Interviewer: The target is the bacterial PTS system glucose-specific EIIA component.

Target sequence: MFSKLFKTPGDVLASPAEGKTIDISEVPDPTFSEGILGKGIAIIPTGNTVYSPCDGTIDLMFDTGHAVNIISDTGAEILIHIGLETVSLKGKHFKTFMNSGDKVKKGDKLIEFERQAIADEGFNTVIPMVICNSDAYEEITPEPGKDVVPGDTIITLKKQGA

Starting binder: EKRLELLLLLKKVVDENEDEIVEAYIKYGGTKEEDNFEQVLEAIKEVVPKETFEEIIKKIEELPRLDLVKHFLIKKMKRLMQ

Here is the predicted structure of the unmutated complex.
Amino acid sequence: MFSKLFKTPGDVLASPAEGKTIDISEVPDPTFSEGILGKGIAIIPTGNTVYSPCDGTIDLMFDTGHAVNIISDTGAEILIHIGLETVSLKGKHFKTFMNSGDKVKKGDKLIEFERQAIADEGFNTVIPMVICNSDAYEEITPEPGKDVVPGDTIITLKKQGA
Amino acid sequence: EKRLELLLLLKKVVDENEDEIVEAYIKYGGTKEEDNFEQVLEAIKEVVPKETFEEIIKKIEELPRLDLVKHFLIKKMKRLMQ
């Protein structure tokens, strides 16, 4: 019980997907690349599954399954968005495994997505992961340019005043 | 892009009027537990000049999808009410 309360300051977020990390500024969608939704990273996926980057709670599983919002146990508000403009698929090619309000552990399966089918319909499959409450952090350090599997650390967080 | 322009305008409006918008949001029945996008818009309408609100509505009407705009505003309101 109390072990979750004693996590190391400057918490980390794991890659939610297998692939290659890129800087968020490289995402060809200004809503993500310009930082209005928060600082973060993106993954060019090679797999078909999104996993939780942290221990926490599903704040919102989007009805269409193309995105999920998670609140980590340390207070990070994380949005994972699968592909660009993929809300327009209206749930096609997505299958969800969690609901809003569910507790999660790092590495829990959240969403399966048919990566190649999405790409075949003309969508960019890149996966932005942003911290919506970035202003709460003194430092947010992404690790772009890295080949990753789910569970690999890709963002290090340092809360203000820590 | 038009979505980014709307988000920047909304961020500015909310940041400059935090207390007034929270007060109006609650007045129009907004809560921190529910998706109350309509109540956020009513709160903004009460607080900002008419011209500013008309610009916001025009930009909303120009977008084919509002999912990220709604997410942005709801998350921002939840943080302000904490």

Designer: All the structures and binding effects here are computed, and it would take experiments to confirm them.

Interviewer: The first variant is L7R/R79E. What do the original residues touch, and what happens?

Designer: Binder Leu7, in helix 1, rests on target Ile36. Binder Arg79, in helix 4, forms a salt bridge with target Glu77, hydrogen-bonds to the Cys132 backbone and touches Asn133. Computed binding goes down sharply, with no reliable binding mode, so the starting design remains the reference, meaning the best so far. A charge against Ile36 or an acid facing Glu77 could each be responsible.

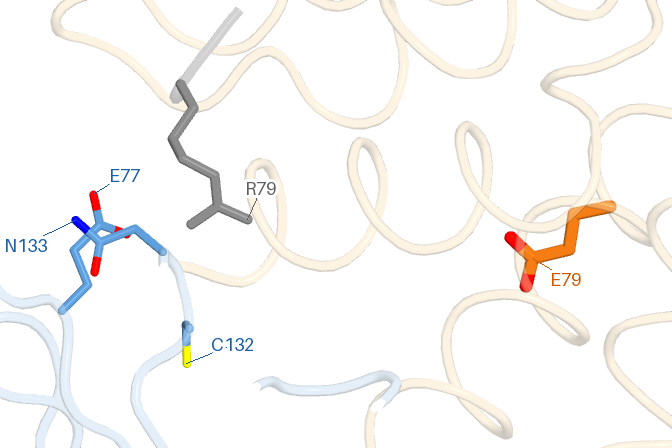
R79E is overlaid on the reference pose near target Glu77, Cys132 and Asn133, with the old side chain gray, the new one orange and target residues blue. These views use one predicted model apiece and draw its polar contacts as dashes; the text goes by what most predictions agree on, which may be fewer bonds.

Interviewer: What about R3K/R79G?

Designer: Besides Arg79, this replaces binder Arg3 in helix 1, which pairs with target Asp29 and Glu85 and hydrogen-bonds to Thr31. Predicted affinity is far lower, and the binder's placement becomes uncertain. Lysine may not span those partners as arginine's broad guanidinium group does, while glycine gives up the Glu77 bridge and tends to loosen helices.

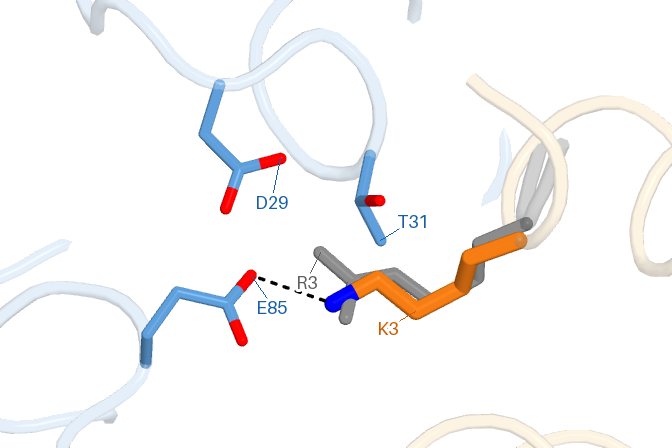
R3K is shown with target Asp29, Thr31 and Glu85.

Interviewer: How does D67V/F72Y fare?

Designer: Both sit in binder helix 4, where Asp67 touches target Val87 and Phe72 lies against target Ile36 and Leu37. The pair is computed to be unfavorable. Val67 reaches target Phe62 as well as Val87, but Tyr72 keeps only Leu37. The added hydroxyl may suit that nonpolar patch poorly, although the two effects cannot be separated.

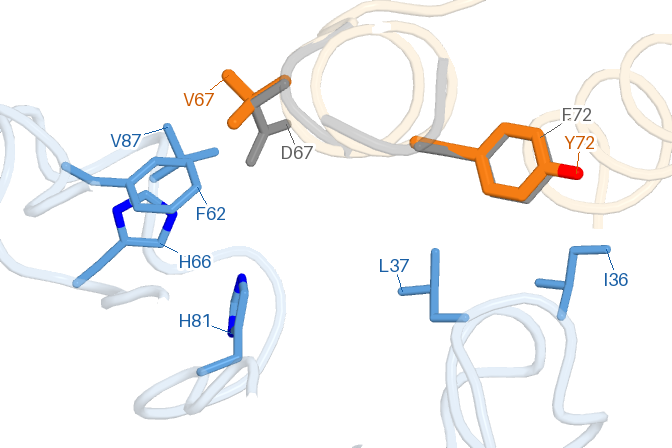
D67V/F72Y appears among target Ile36, Leu37, Phe62 and Val87.

Interviewer: And R3H/F72V?

Designer: This changes the binder arginine that bridges two target acids and the ring covering target Ile36 and Leu37. The modelled interface deteriorates severely, leaving no dependable contacts to inspect. Histidine is shorter than arginine and mostly neutral, and valine is much smaller than phenylalanine, so either could fall short of its partners.

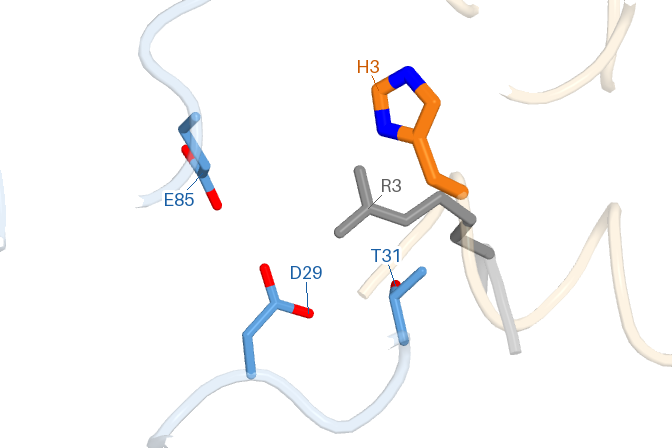
R3H is drawn beside target Asp29, Thr31 and Glu85.

Interviewer: What does H71E do on its own?

Designer: Binder His71, in helix 4, sits against target Phe62 and Leu79. The replacement is predicted to impair binding greatly, and no convincing complex emerges. Glutamate probably pays a high price for shedding water beside those hydrophobic side chains, where a neutral ring can lie comfortably.

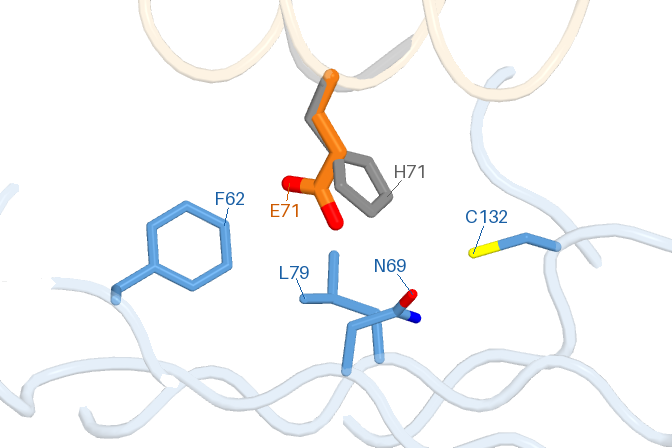
H71E is superimposed on the reference pose near target Phe62, Asn69 and Leu79.

Interviewer: What happens with L68H?

Designer: Binder Leu68, a turn earlier in that helix, contacts target Phe32. Computed binding goes down steeply, and the binder has no clear position on the target. The likely reason is that this spot prefers a fully nonpolar side chain, whereas histidine brings a different shape and nitrogens that need hydrogen-bond partners.

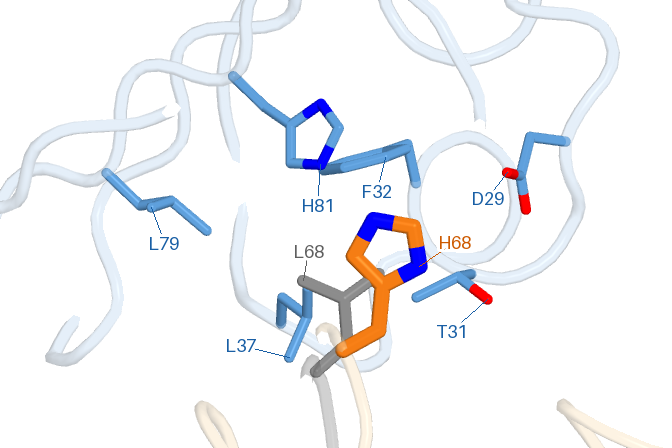
L68H is shown with target Phe32, Leu37, Leu79 and His81.

Interviewer: How about F72I?

Designer: The binder's ring against target Ile36 and Leu37 becomes a branched aliphatic group. That is computed to be strongly unfavorable, with no trustworthy bound arrangement. Hydrophobicity alone therefore seems insufficient. The ring's reach and flat shape may matter, and a branch close to the backbone may fit the helix less well.

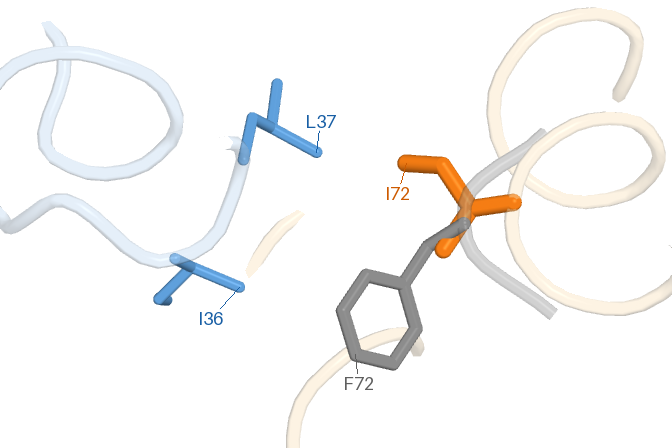
F72I appears next to target Ile36 and Leu37.

Interviewer: And D67T alone?

Designer: Binder Asp67 touches target Val87. With threonine, predicted affinity is much lower and the docking is uncertain. That contact does not explain the loss. Aspartate might stabilize the early part of helix 4 better than a beta-branched residue, but it is unclear why the variant carrying valine here suffers less.

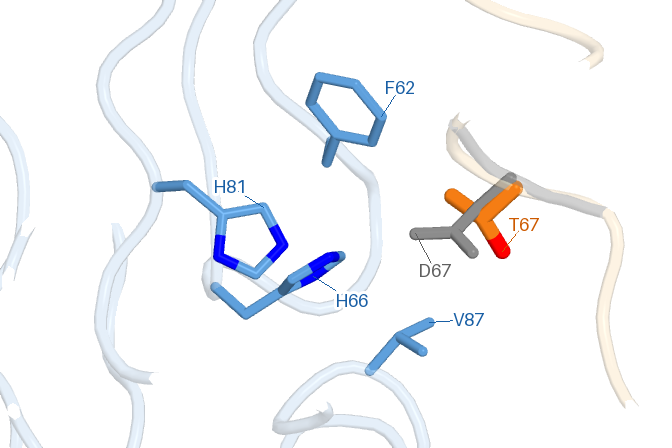
D67T is drawn with target Phe62, His66, His81 and Val87.

Interviewer: What comes of L7K?

Designer: It replaces the binder leucine lying on target Ile36. The modelled interface deteriorates badly, and no well-defined complex remains. Since this is a single replacement, it points to position 7 itself: a charged side chain is probably a poor cover for the hydrophobic Ile36.

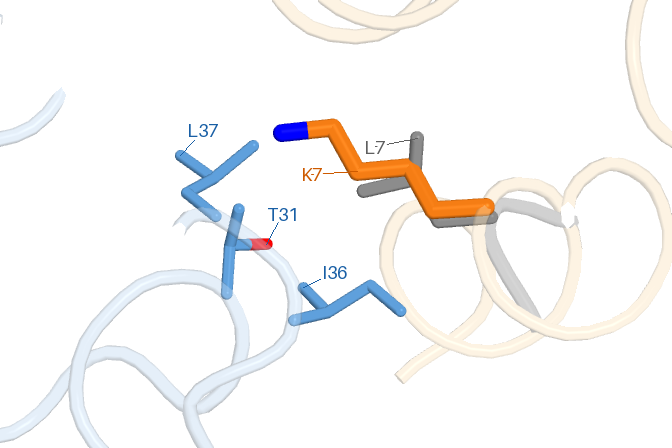
L7K is laid over the reference pose beside target Thr31, Ile36 and Leu37.

Interviewer: What does K75E change?

Designer: Binder Lys75, in helix 4, forms salt bridges with target Asp59 and Glu77 and a hydrogen bond with Asn69. Reversing its charge is predicted to impair binding severely. Glu75 keeps the hydrogen bond but sits close to both acids, which presumably repel it. Elsewhere, binder Leu4 loses target Glu34, and binder Lys11 and Phe72 lose target Ile36.

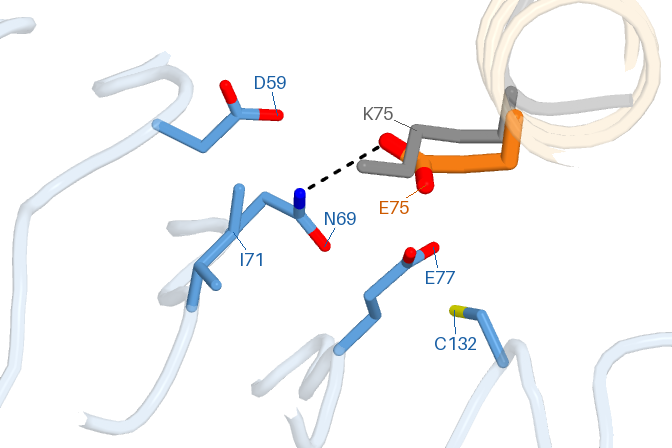
K75E is shown among target Asp59, Asn69 and Glu77.

Interviewer: And K75R?

Designer: The same lysine, between target Asp59 and Glu77, becomes arginine. Computed binding goes up, and this variant becomes the reference. Arg75 keeps both salt bridges, though not the Asn69 hydrogen bond, and binder Arg65 now also nestles against target Glu85. Arginine's longer, broader side chain may fit this site better than lysine's.

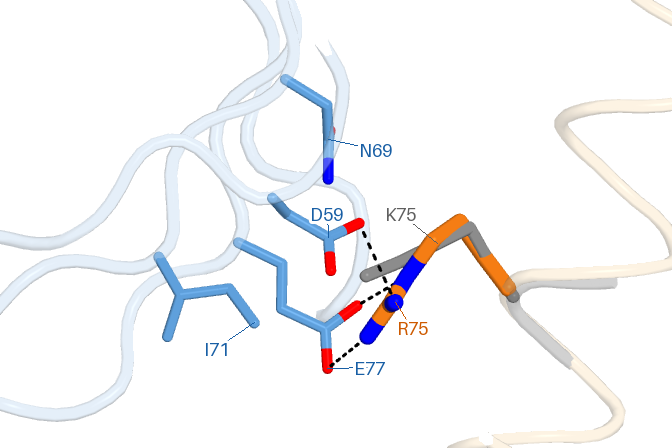
K75R appears with target Asp59, Asn69 and Glu77.

Interviewer: From that reference, what does R79P do?

Designer: Binder Arg79 here pairs with target Glu77 and touches Asn133. Predicted affinity is lower with proline. Pro79 makes no lasting target contact, and binder His71 loses target Phe62. The missing salt bridge probably contributes, and proline, lacking a backbone amide hydrogen, may also distort the end of the helix.

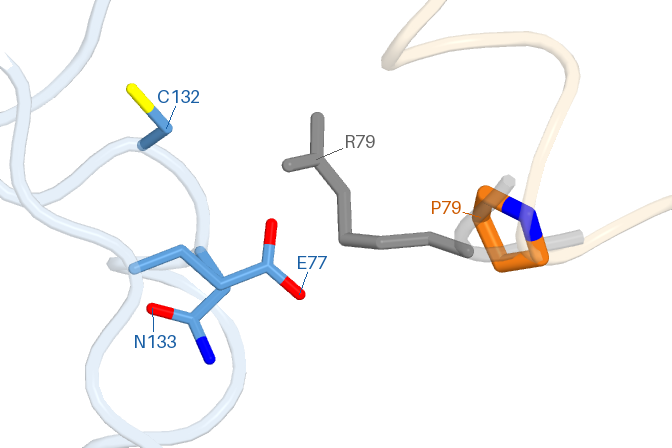
R79P is drawn near target Glu77, Cys132 and Asn133.

Interviewer: How does R75M compare?

Designer: It removes the binder charge that pairs with target Asp59 and Glu77. Computed binding is essentially unchanged, so the reference keeps Arg75. Met75 lies against Glu77, while binder Lys78 picks up a salt bridge to Asp59. That compensation may be why a long neutral side chain is tolerated where an acid is not.

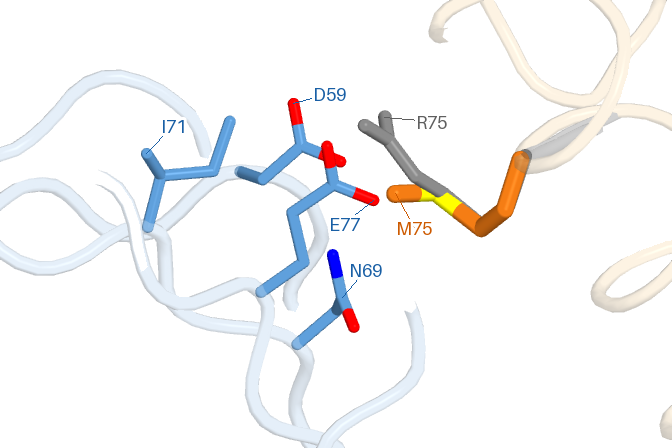
R75M is shown beside target Asp59, Ile71 and Glu77.

Interviewer: What about L7Q/K78N?

Designer: Binder Leu7 covers target Ile36, while binder Lys78, in helix 4, only grazes target Asp59 in the reference. The combination is computed to be highly unfavorable and yields no credible placement. A polar residue at position 7 is the likelier cause, given L7K, but losing the lysine could add to it.

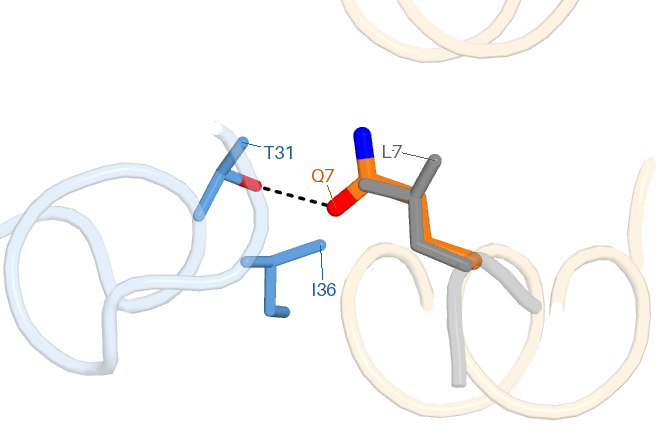
L7Q appears with target Thr31 and Ile36.

Interviewer: And R3D/R75E?

Designer: Each binder arginine bridges a pair of target acids: Arg3 has Asp29 and Glu85, and Arg75 has Asp59 and Glu77. Predicted affinity is far lower, and the bound geometry is unresolved. Both replacements would be expected to turn attraction into repulsion, as K75E suggests for one of the sites.

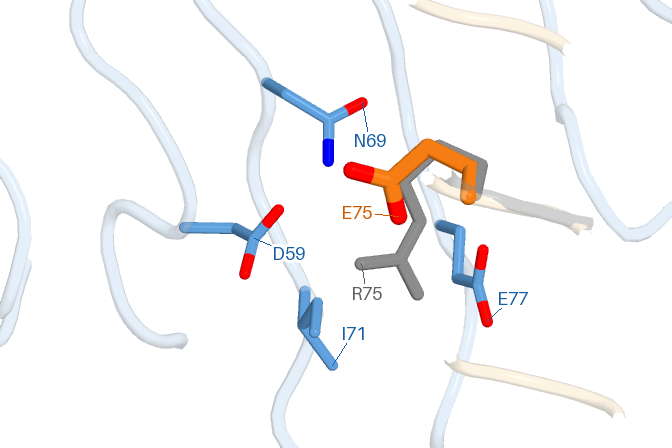
R75E is overlaid on the reference pose near target Asp59, Asn69 and Glu77.

Interviewer: What happens with E1S?

Designer: Binder Glu1, in the N-terminal loop, has no persistent target contact in the reference, though it lies near target Asp29 and Pro30 in the starting design. The modelled interface improves, and Ser1 joins Arg75 in the reference. The serine rests against Pro30. That contact may help, as may removing a negative charge from an acidic neighborhood.

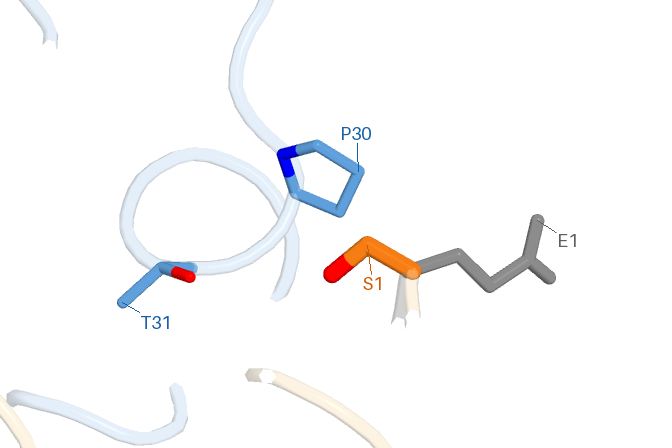
E1S is drawn next to target Pro30 and Thr31.

Interviewer: How does E34V/R65H fare?

Designer: Both lie in binder loops. The binder's Glu34 makes no stable target contact, while its Arg65 pairs with target Glu85 and touches Val87 and Ser88. The variant is predicted to improve binding and becomes the reference. Val34 also lacks a stable contact, His65 keeps Val87 and Ser88 without the salt bridge, and binder Lys78 gains a bridge to target Asp59. These contacts do not clearly explain the gain, and neither replacement can take the credit alone.

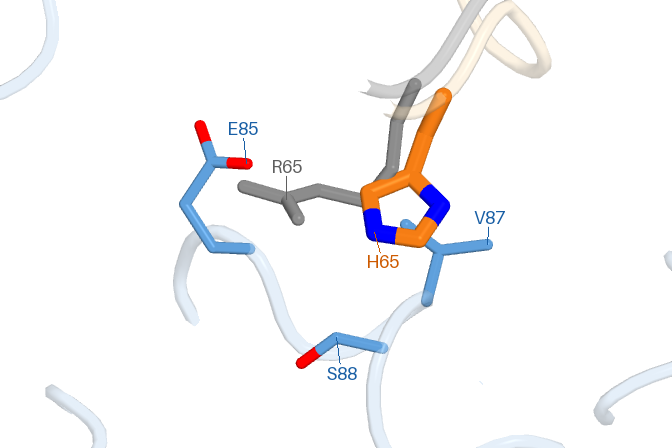
R65H is shown with target Glu85, Val87 and Ser88.

Interviewer: Which design is best overall?

Designer: The one carrying E1S/E34V/R65H/K75R. Its predicted affinity is far higher than the starting design's, and its interface is modelled with confidence.

Final binder: SKRLELLLLLKKVVDENEDEIVEAYIKYGGTKEVDNFEQVLEAIKEVVPKETFEEIIKKIEELPHLDLVKHFLIRKMKRLMQ

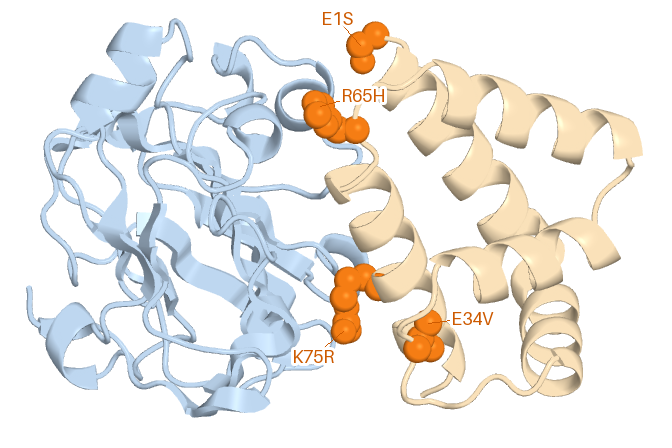
The whole final complex has the target in pale blue and the binder in pale orange, with the E1S/E34V/R65H/K75R side chains as orange spheres.

Interviewer: So what does this target want from a binder?

Designer: The predictions favor well-fitted hydrophobic contacts flanked by positive charge, supplied mainly by helices 1 and 4. In the final model, binder Leu4, Leu7 and Lys11 cover target Ile36. Binder Leu68 meets target Phe32 and His81, binder Phe72 meets target Leu37, and binder His71 lies on target Phe62 and Leu79 while hydrogen-bonding to Asn69. Among the residues compared, leucine is preferred at 7 and 68, histidine at 71 and phenylalanine at 72. Aspartate is preferred at 67, where it now hydrogen-bonds to target His66.

Around that patch, binder Arg3 pairs with target Asp29 and Glu85, and binder Arg75, Lys78 and Arg79 engage target Asp59 and Glu77. Position 75 also accepts methionine, with Lys78 nearby. In the binder's loops, the predictions favor serine at 1, and Val34 together with His65.

They disfavor acids facing the target's acids, charged or more polar replacements on the hydrophobic patch, smaller branched residues at 72, threonine at 67 and proline at 79.